The binder covers a mixed surface on its target, a nucleotidyltransferase domain-containing protein from Oscillospiraceae. Hydrophobic side chains from strands, helices and a loop lie alongside a cluster of aspartates, while arginines and a lysine give other parts of the site a positive charge.

Target sequence: MTESVKNELSDICRIIDATVDTEKIYLFGSYAYGTPTDDSDYDLCVIIPENSMRPADAVKAIRRALFSAQSVPLDVIVYRSNAFHQRAEHASLERKIAREGVLLYEHRLEQRMA

Starting sequence of the 80-residue minibinder: QRYENYSEEELFYKYQHIYFRYKRAKRSGGASKSELLPLLEDLFYIFRALAARFGDDDDDDDDDDFFDFDFFRREWAALR

Folding the sequences together gives this model.
Amino acid sequence: MTESVKNELSDICRIIDATVDTEKIYLFGSYAYGTPTDDSDYDLCVIIPENSMRPADAVKAIRRALFSAQSVPLDVIVYRSNAFHQRAEHASLERKIAREGVLLYEHRLEQRMA
Amino acid sequence: QRYENYSEEELFYKYQHIYFRYKRAKRSGGASKSELLPLLEDLFYIFRALAARFGDDDDDDDDDDFFDFDFFRREWAALR
Repeated sequence: MTESVKNELSDICRIIDATVDTEKIYLFGSYAYGTPTDDSDYDLCVIIPENSMRPADAVKAIRRALFSAQSVPLDVIVYRSNAFHQRAEHASLERKIAREGVLLYEHRLEQRMA
Repeated sequence: QRYENYSEEELFYKYQHIYFRYKRAKRSGGASKSELLPLLEDLFYIFRALAARFGDDDDDDDDDDFFDFDFFRREWAALR
């Protein structure tokens, strides 16, 4: 992953965390698995707390916040923490993300320095 | 109907899965119309079911942040 891509994803993560209450953000898809093309989007999976807004509303809020702030095509999916981990217990998109995705952001006191 | 036993949140997660299945199948360059069209129909159907469950007018911005109507129209026209 190039330095330019890393910087852009860092800015995107900062915007997402400022928009919704965020536990984790994973990069998945072609940029995470090493096969991006000119048509590739950034694929982001955002994990939100159980007591936050509805996942559908979070997607709407995030897309609005990023529409004016960046130019690279972006797809965002959102899960509550428990639902993501339960779904990752089986062969699934969520398991692939949890095991092979790139953790870009994690909201933990001792891990917040990244 | 088909999604009657799904909660609002489970329907949304189903939407996200089908959207990525459609996108991946199309971008891999090998999916036929007969493979893509049912996925696109499911996306629209799930969107309608979710909109009914939200029960209000949150779409006054017309940004389509949750459901991209322009994307759906383009893909539907291309597959007809």

All structures here are computed models of the complex, and the binding outcomes are predictions drawn from them, not measurements.

Initially, the binder's first helix supplies most of the interface. Its Glu8 and Glu9 pair with target arginines, its Phe12, Tyr13, Gln16 and Phe20 rest against largely hydrophobic surface, and its Lys23 and Arg27 reach the aspartates. An acidic binder loop meets target Lys60, Arg63 and Arg64. Each candidate applies swaps to the baseline, the best binder design up to that point.

## Candidate 1

Gln16→Tyr with Asp65→Gln versus the baseline: a large predicted advantage to the baseline. Binder Gln16 lies against target Ile77 and hydrogen-bonds to the backbone of target Val78, while binder Asp65 forms a salt bridge with target Arg64. The variant cannot be placed reliably, so its contacts are unknown. A bulky tyrosine may fit poorly beside the strand, but neither swap is tested alone.

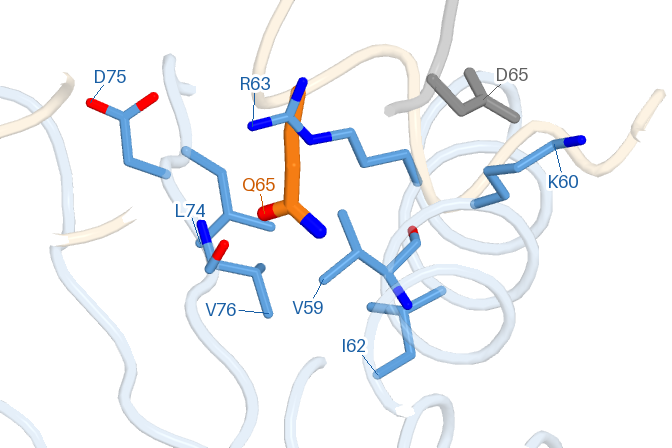
Asp65→Gln, with the variant superposed on the baseline pose, showing the old side chain in gray, the new one in orange and target residues, including Lys60 and Arg63, in blue. Throughout, dashed lines are the polar contacts of just the one model drawn; the discussion ignores those that don't recur across predictions.

## Candidate 2

Tyr13→His, Asp58→Glu and Phe66→Met together appear detrimental to predicted binding. Of the three original binder residues, Tyr13 is the most engaged, nestling among target Pro55, Tyr79, Ala83 and Arg87 and hydrogen-bonding to the backbone of target Arg80. Modelling yields no dependable arrangement for the variant. A smaller, more polar histidine may be a poor match for that patch.

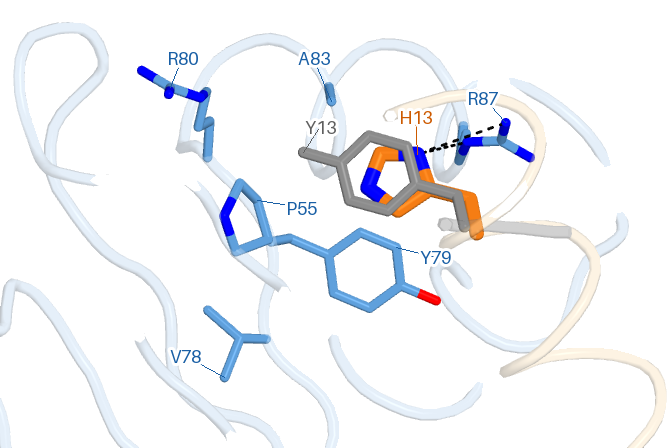
Tyr13→His beside target Pro55, Tyr79, Ala83 and Arg87.

## Candidate 3

Carrying Gly30→Lys and Asp65→Pro, the design is expected to bind about as well as the baseline, which is retained. Binder position 30 makes no lasting contact in either form. Proline gives up the aspartate's contacts with target Lys60, Arg63 and Arg64, and binder Arg27 loses its bridge to target Asp41. Binder Asp65 thus seems dispensable, which points tentatively to Gln16→Tyr as the difficulty in candidate 1.

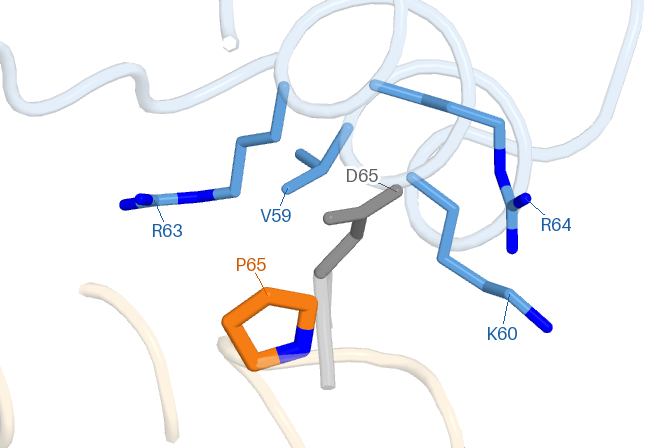
Asp65→Pro with target Lys60, Arg63 and Arg64.

## Candidate 4

His17→Ile with Lys23→Arg versus the baseline: the predicted advantage goes to the variant, and both swaps are carried forward. Where the histidine only grazed target Leu93, isoleucine also brushes target Ile77, Tyr79 and Glu94. Arginine keeps the lysine's salt bridges to target Asp41 and Asp75, although it loses target Asp43 and approaches the like-charged target Arg63. Elsewhere, binder Asp64 gains a bridge to that arginine, while binder Tyr19 loses its hydrogen bond to target Asp75. A better hydrophobic match or arginine's broader charged group could underlie the gain.

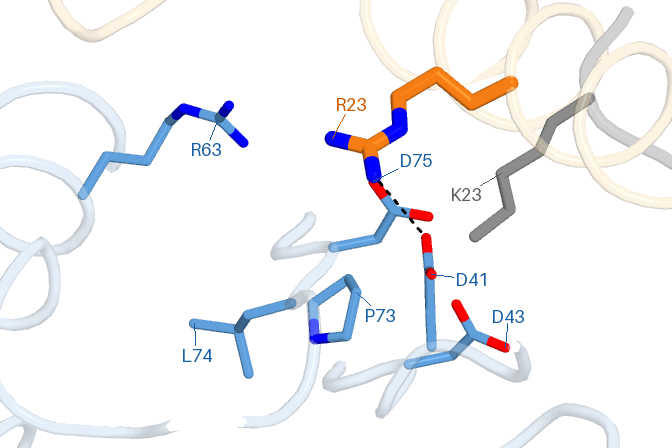
Lys23→Arg among target Asp41, Asp43, Arg63 and Asp75.

## Candidate 5

Glu9→Ser with Phe66→Tyr appears highly detrimental to computed binding. In the baseline, binder Glu9 pairs with target Arg80, and binder Phe66 leans on target Val59 and Arg63. The variant's position on the target is uncertain. Serine cannot supply the salt bridge, and tyrosine adds a hydroxyl to a nonpolar contact, so either could contribute.

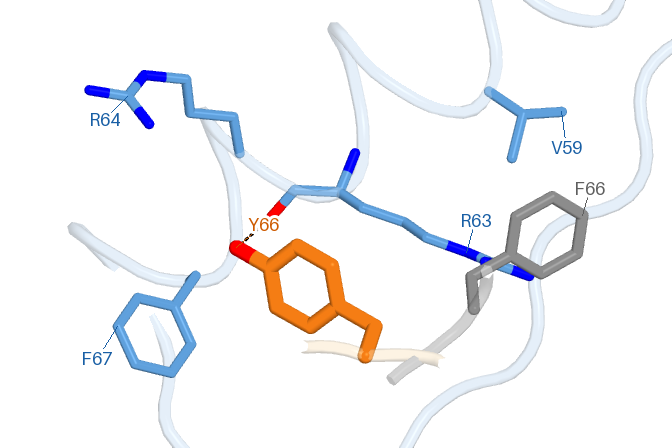
Phe66→Tyr near target Val59, Arg63 and Phe67.

## Candidate 6

With Phe20→Trp, Asp42→Glu and Ala51→Lys, the design is predicted to bind more strongly, and it becomes the baseline. Tryptophan preserves the phenylalanine's packing against target Phe28, Asp43, Asp75 and Leu93 and adds a hydrogen bond to target Asp43. An indole suits this partly oily, partly acidic patch because it offers both a broad ring and an NH donor. The other two swaps, in the second helix, make no persistent target contact, so tryptophan is a plausible but unisolated source of the gain.

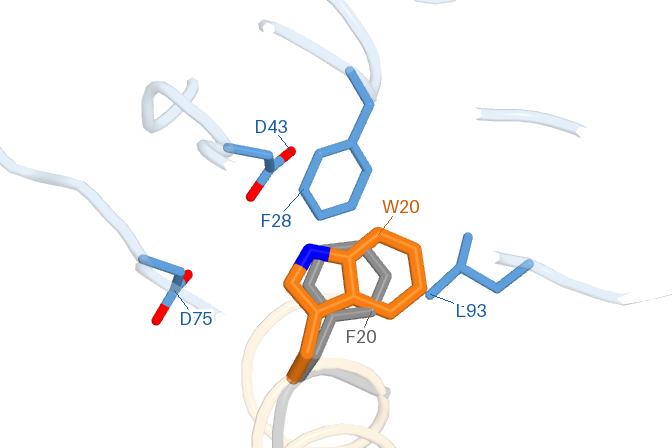
Phe20→Trp among target Phe28, Asp43, Asp75 and Leu93.

## Candidate 7

Glu8→Asp, Ile17→Val and Arg23→His versus the baseline: the baseline has the modelled advantage. All three shorten a side chain. Binder Asp8 no longer bridges to target Arg54, and binder His23 merely skims target Asp75, forfeiting both of the arginine's salt bridges. Valine still contacts target Leu93, so lost charge pairing seems the likelier cause.

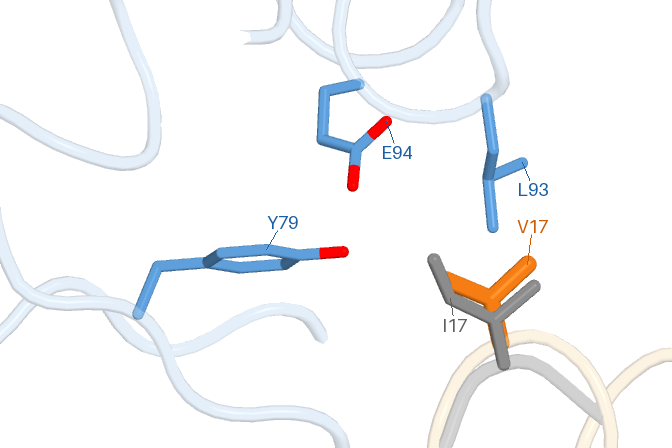
Ile17→Val beside target Tyr79, Leu93 and Glu94.

## Candidate 8

Arg27→Lys with Phe47→Met appears to weaken binding in the models. Binder Arg27 rests on target Asp41 and bridges to both it and target Asp75, whereas lysine retains only the first bridge. Binder Asp64 and Phe66 also part from target Arg63. Binder position 47 has no stable target contact before or after, suggesting that arginine's ability to span two carboxylates may matter.

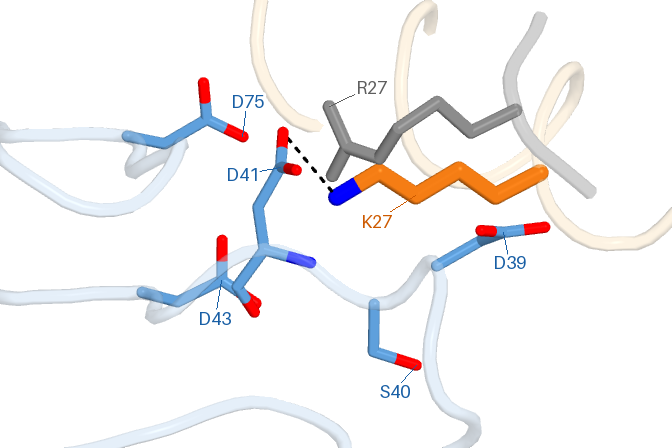
Arg27→Lys with target Asp39, Asp41, Asp43 and Asp75.

## Candidate 9

Carrying Tyr13→Glu, Gln16→Met and Arg24→Val, the design is expected to be a much weaker binder than the baseline. No trustworthy complex emerges. Glutamate puts a charge where the tyrosine lay against target Pro55 and Tyr79, and methionine lacks the glutamine's amide for bonding to the target Val78 backbone. Both are plausible liabilities, whereas binder Arg24 has no regular target partner to lose.

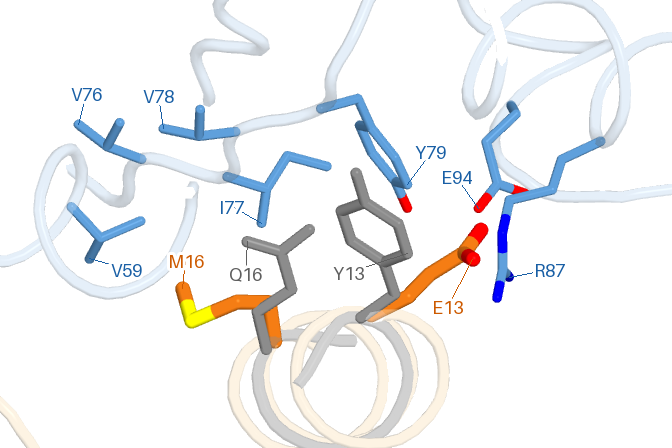
Tyr13→Glu and Gln16→Met, superposed on the baseline pose, with target Ile77, Val78, Tyr79 and Arg87.

## Candidate 10

Ile17→Phe with Trp20→His versus the baseline: the prediction favors the baseline. Phenylalanine meets target Leu93 just as isoleucine does, gaining no new partner for its bulk. Histidine keeps target Phe28 and Leu93 but loses target Asp43 and Asp75, including the hydrogen bond. The smaller ring probably cannot cover both halves of the patch, although binder Asp64 also loses its bridge to target Arg63.

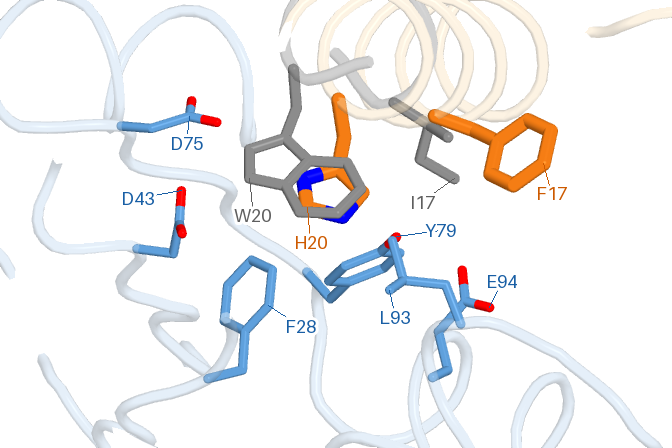
Trp20→His and Ile17→Phe with target Phe28, Asp43, Asp75 and Leu93.

## Candidate 11

Glu8→Lys, Phe12→Met and Arg23→His appear severely detrimental to predicted binding. The variant has no well-defined placement, so only the old contacts offer clues. Lysine reverses a charge that paired with target Arg54, methionine replaces a ring seated on target Pro55, Ala56 and Val59, and a mostly neutral histidine replaces the partner of target Asp41 and Asp75. Their effects cannot be separated.

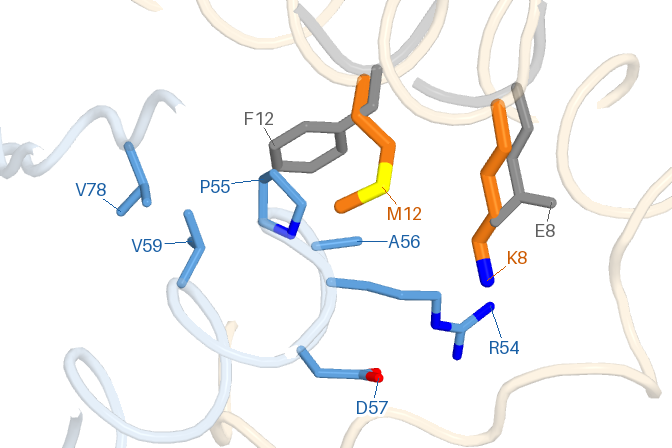
Phe12→Met and Glu8→Lys, superposed on the baseline pose, with target Arg54, Pro55, Ala56 and Val59.

## Candidate 12

With Tyr13→Asp and Arg73→Glu, the design is computed to bind far more weakly than the baseline. Of the tyrosine's partners, aspartate retains only target Tyr79, and a new contact between binder Trp20 and target Ile77 evidently does not compensate. A short, charged side chain is probably ill suited to this packing site. Binder position 73, in the third helix, has no consistent target contact, though its charge reversal could act indirectly.

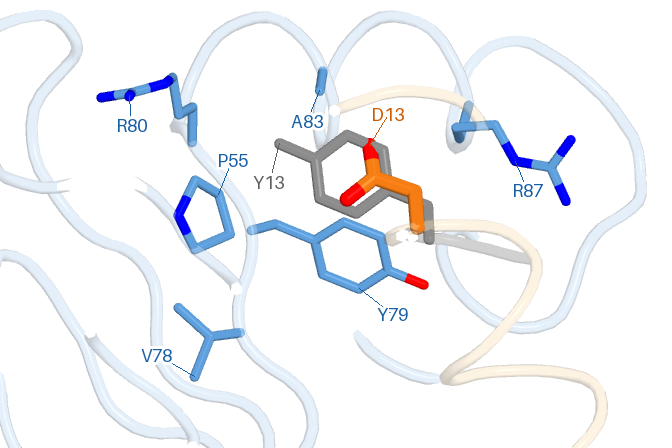
Tyr13→Asp with target Pro55, Tyr79, Arg80 and Arg87.

## Candidate 13

Tyr13→Phe with Phe67→Tyr versus the baseline: a wide predicted margin for the baseline. Binder Phe13 keeps the packing partners but, lacking a hydroxyl, loses the hydrogen bond to the target Arg80 backbone. Binder Tyr67 makes only glancing contact with target Ala56, and binder Asp64 separates from target Arg63. An aromatic ring at binder position 13 may need that hydrogen bond, or the loop change may be costly, and the contacts do not settle which.

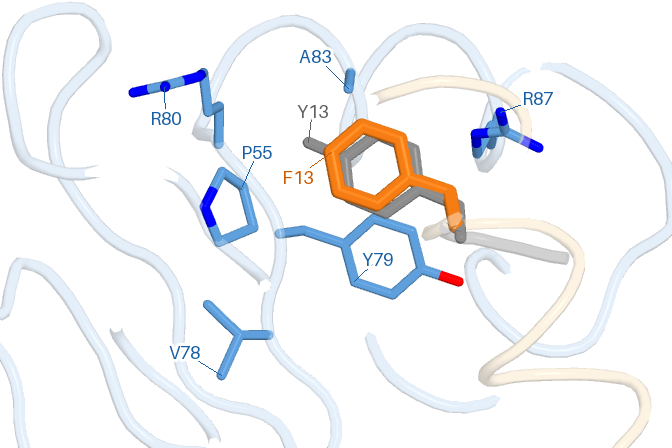
Tyr13→Phe with target Pro55, Tyr79, Arg80 and Ala83.

## Candidate 14

Tyr19→Glu, Arg23→Ala and Phe66→Tyr appear very damaging to modelled binding. Binder Glu19 gains a salt bridge to target Arg63, but binder Asp64 loses its own. Alanine abandons target Asp41 and Asp75, and the ring at binder position 66 shifts from target Val59 and Arg63 to target Ala56 and Lys60. The single new pairing apparently cannot offset these changes.

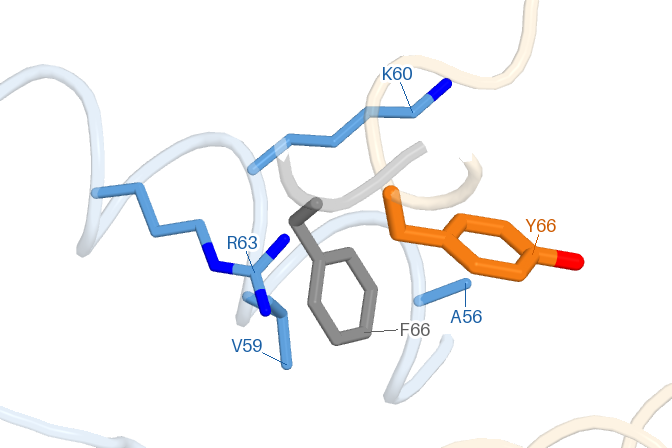
Phe66→Tyr among target Ala56, Val59, Lys60 and Arg63.

## Candidate 15

Carrying Phe12→Glu, Arg23→His and Phe66→His, the design is predicted to be a far weaker binder than the baseline. Its binding geometry is unresolved. Both original phenylalanines cover target Val59, so polar replacements plausibly undermine that hydrophobic contact from two directions. Histidine is also unlikely to maintain the arginine's bridges to the target aspartates, as candidate 7 suggests.

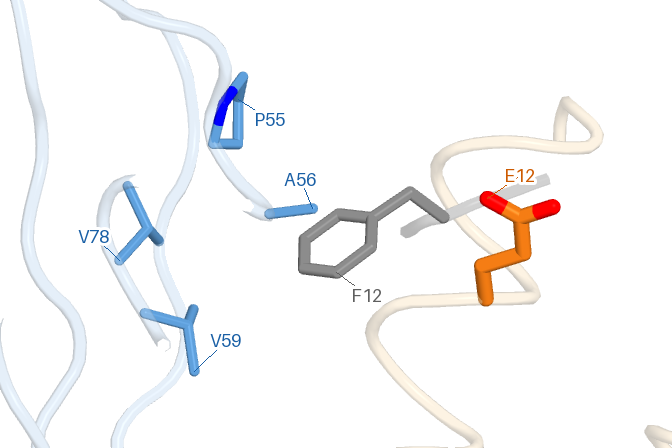
Phe12→Glu beside target Pro55, Ala56, Val59 and Val78.

## Candidate 16

Lys14→Glu with Asp60→Ser versus the baseline: the computed advantage lies with the variant, which becomes the baseline. Binder Lys14 has no steady partner, whereas glutamate there forms a salt bridge with target Arg87. Serine relinquishes a bridge to target Arg64, and other loop contacts shift, with binder Asp63 gaining a backbone hydrogen bond to target Lys60 as binder Asp64 leaves target Arg63. A charge pair anchored on a helix may be worth more than those on a presumably mobile loop.

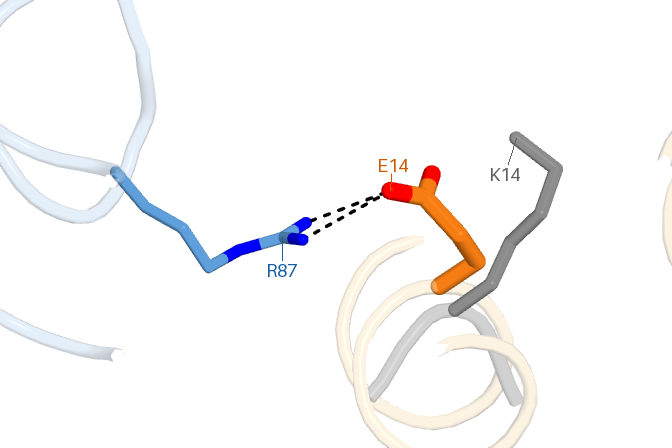
Lys14→Glu beside target Arg87.

## Candidate 17

Tyr13→Ile, Asp58→Leu and Asp68→Asn appear beneficial to predicted binding, and all three are kept. Isoleucine contacts only target Tyr79 and Arg87, without the tyrosine's hydrogen bond, so that bond is not essential. Binder Leu58 lightly touches target Arg54, Ala56 and Lys60, while binder Asn68 finds no lasting partner.

Elsewhere, binder Trp20 gains target Ile77, and binder Asp57 gains a salt bridge to target Arg54 and a backbone hydrogen bond to target Lys60, although binder Glu9 loses its packing. A compact hydrophobic residue may let the helix settle differently, or the altered loop may supply the benefit.

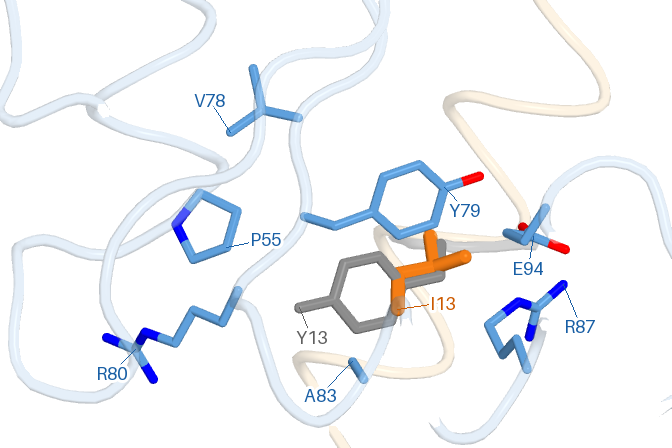
Tyr13→Ile with target Pro55, Tyr79, Ala83 and Arg87.

## The resulting design

Candidate 17 is the best design overall, with a confidently modelled interface and far better predicted binding than the start. It carries Tyr13→Ile, Lys14→Glu, His17→Ile, Phe20→Trp, Lys23→Arg, Asp42→Glu, Ala51→Lys, Asp58→Leu, Asp60→Ser and Asp68→Asn.

Final sequence: QRYENYSEEELFIEYQIIYWRYRRAKRSGGASKSELLPLLEELFYIFRALKARFGDDLDSDDDDDFFNFDFFRREWAALR

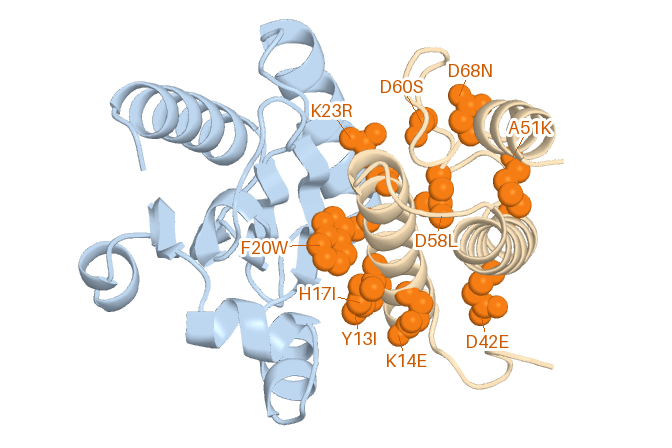
The whole final complex, with the target in pale blue, the binder in pale orange and side chains that differ from the start as orange spheres.

## What the target wants

The predictions favor a helix whose face follows the target's changing chemistry, although grouped swaps leave each individual preference an inference. For packing, they favor binder Phe12 on target Pro55, Ala56 and Val59, binder Ile13 on target Tyr79 and Arg87, and binder Ile17 on target Leu93. Two binder residues combine packing with a hydrogen bond: Gln16 bonds to the target Val78 backbone, and Trp20 to target Asp43.

For charge pairing, they favor arginines at binder positions 23 and 27 facing the aspartate cluster, and glutamate at binder position 14 facing target Arg87. In the binder's loop, Asp57, Asp61 and Asp64 meet target Arg54, Arg64 and Arg63, respectively, and binder Phe66 covers target Val59, though individual loop salt bridges seem exchangeable.

The predictions disfavor designs that shorten or neutralize the binder's two arginines, shrink its Trp20, replace its Gln16 or Phe12, put an acid at its position 13, or introduce a more polar ring at its position 66.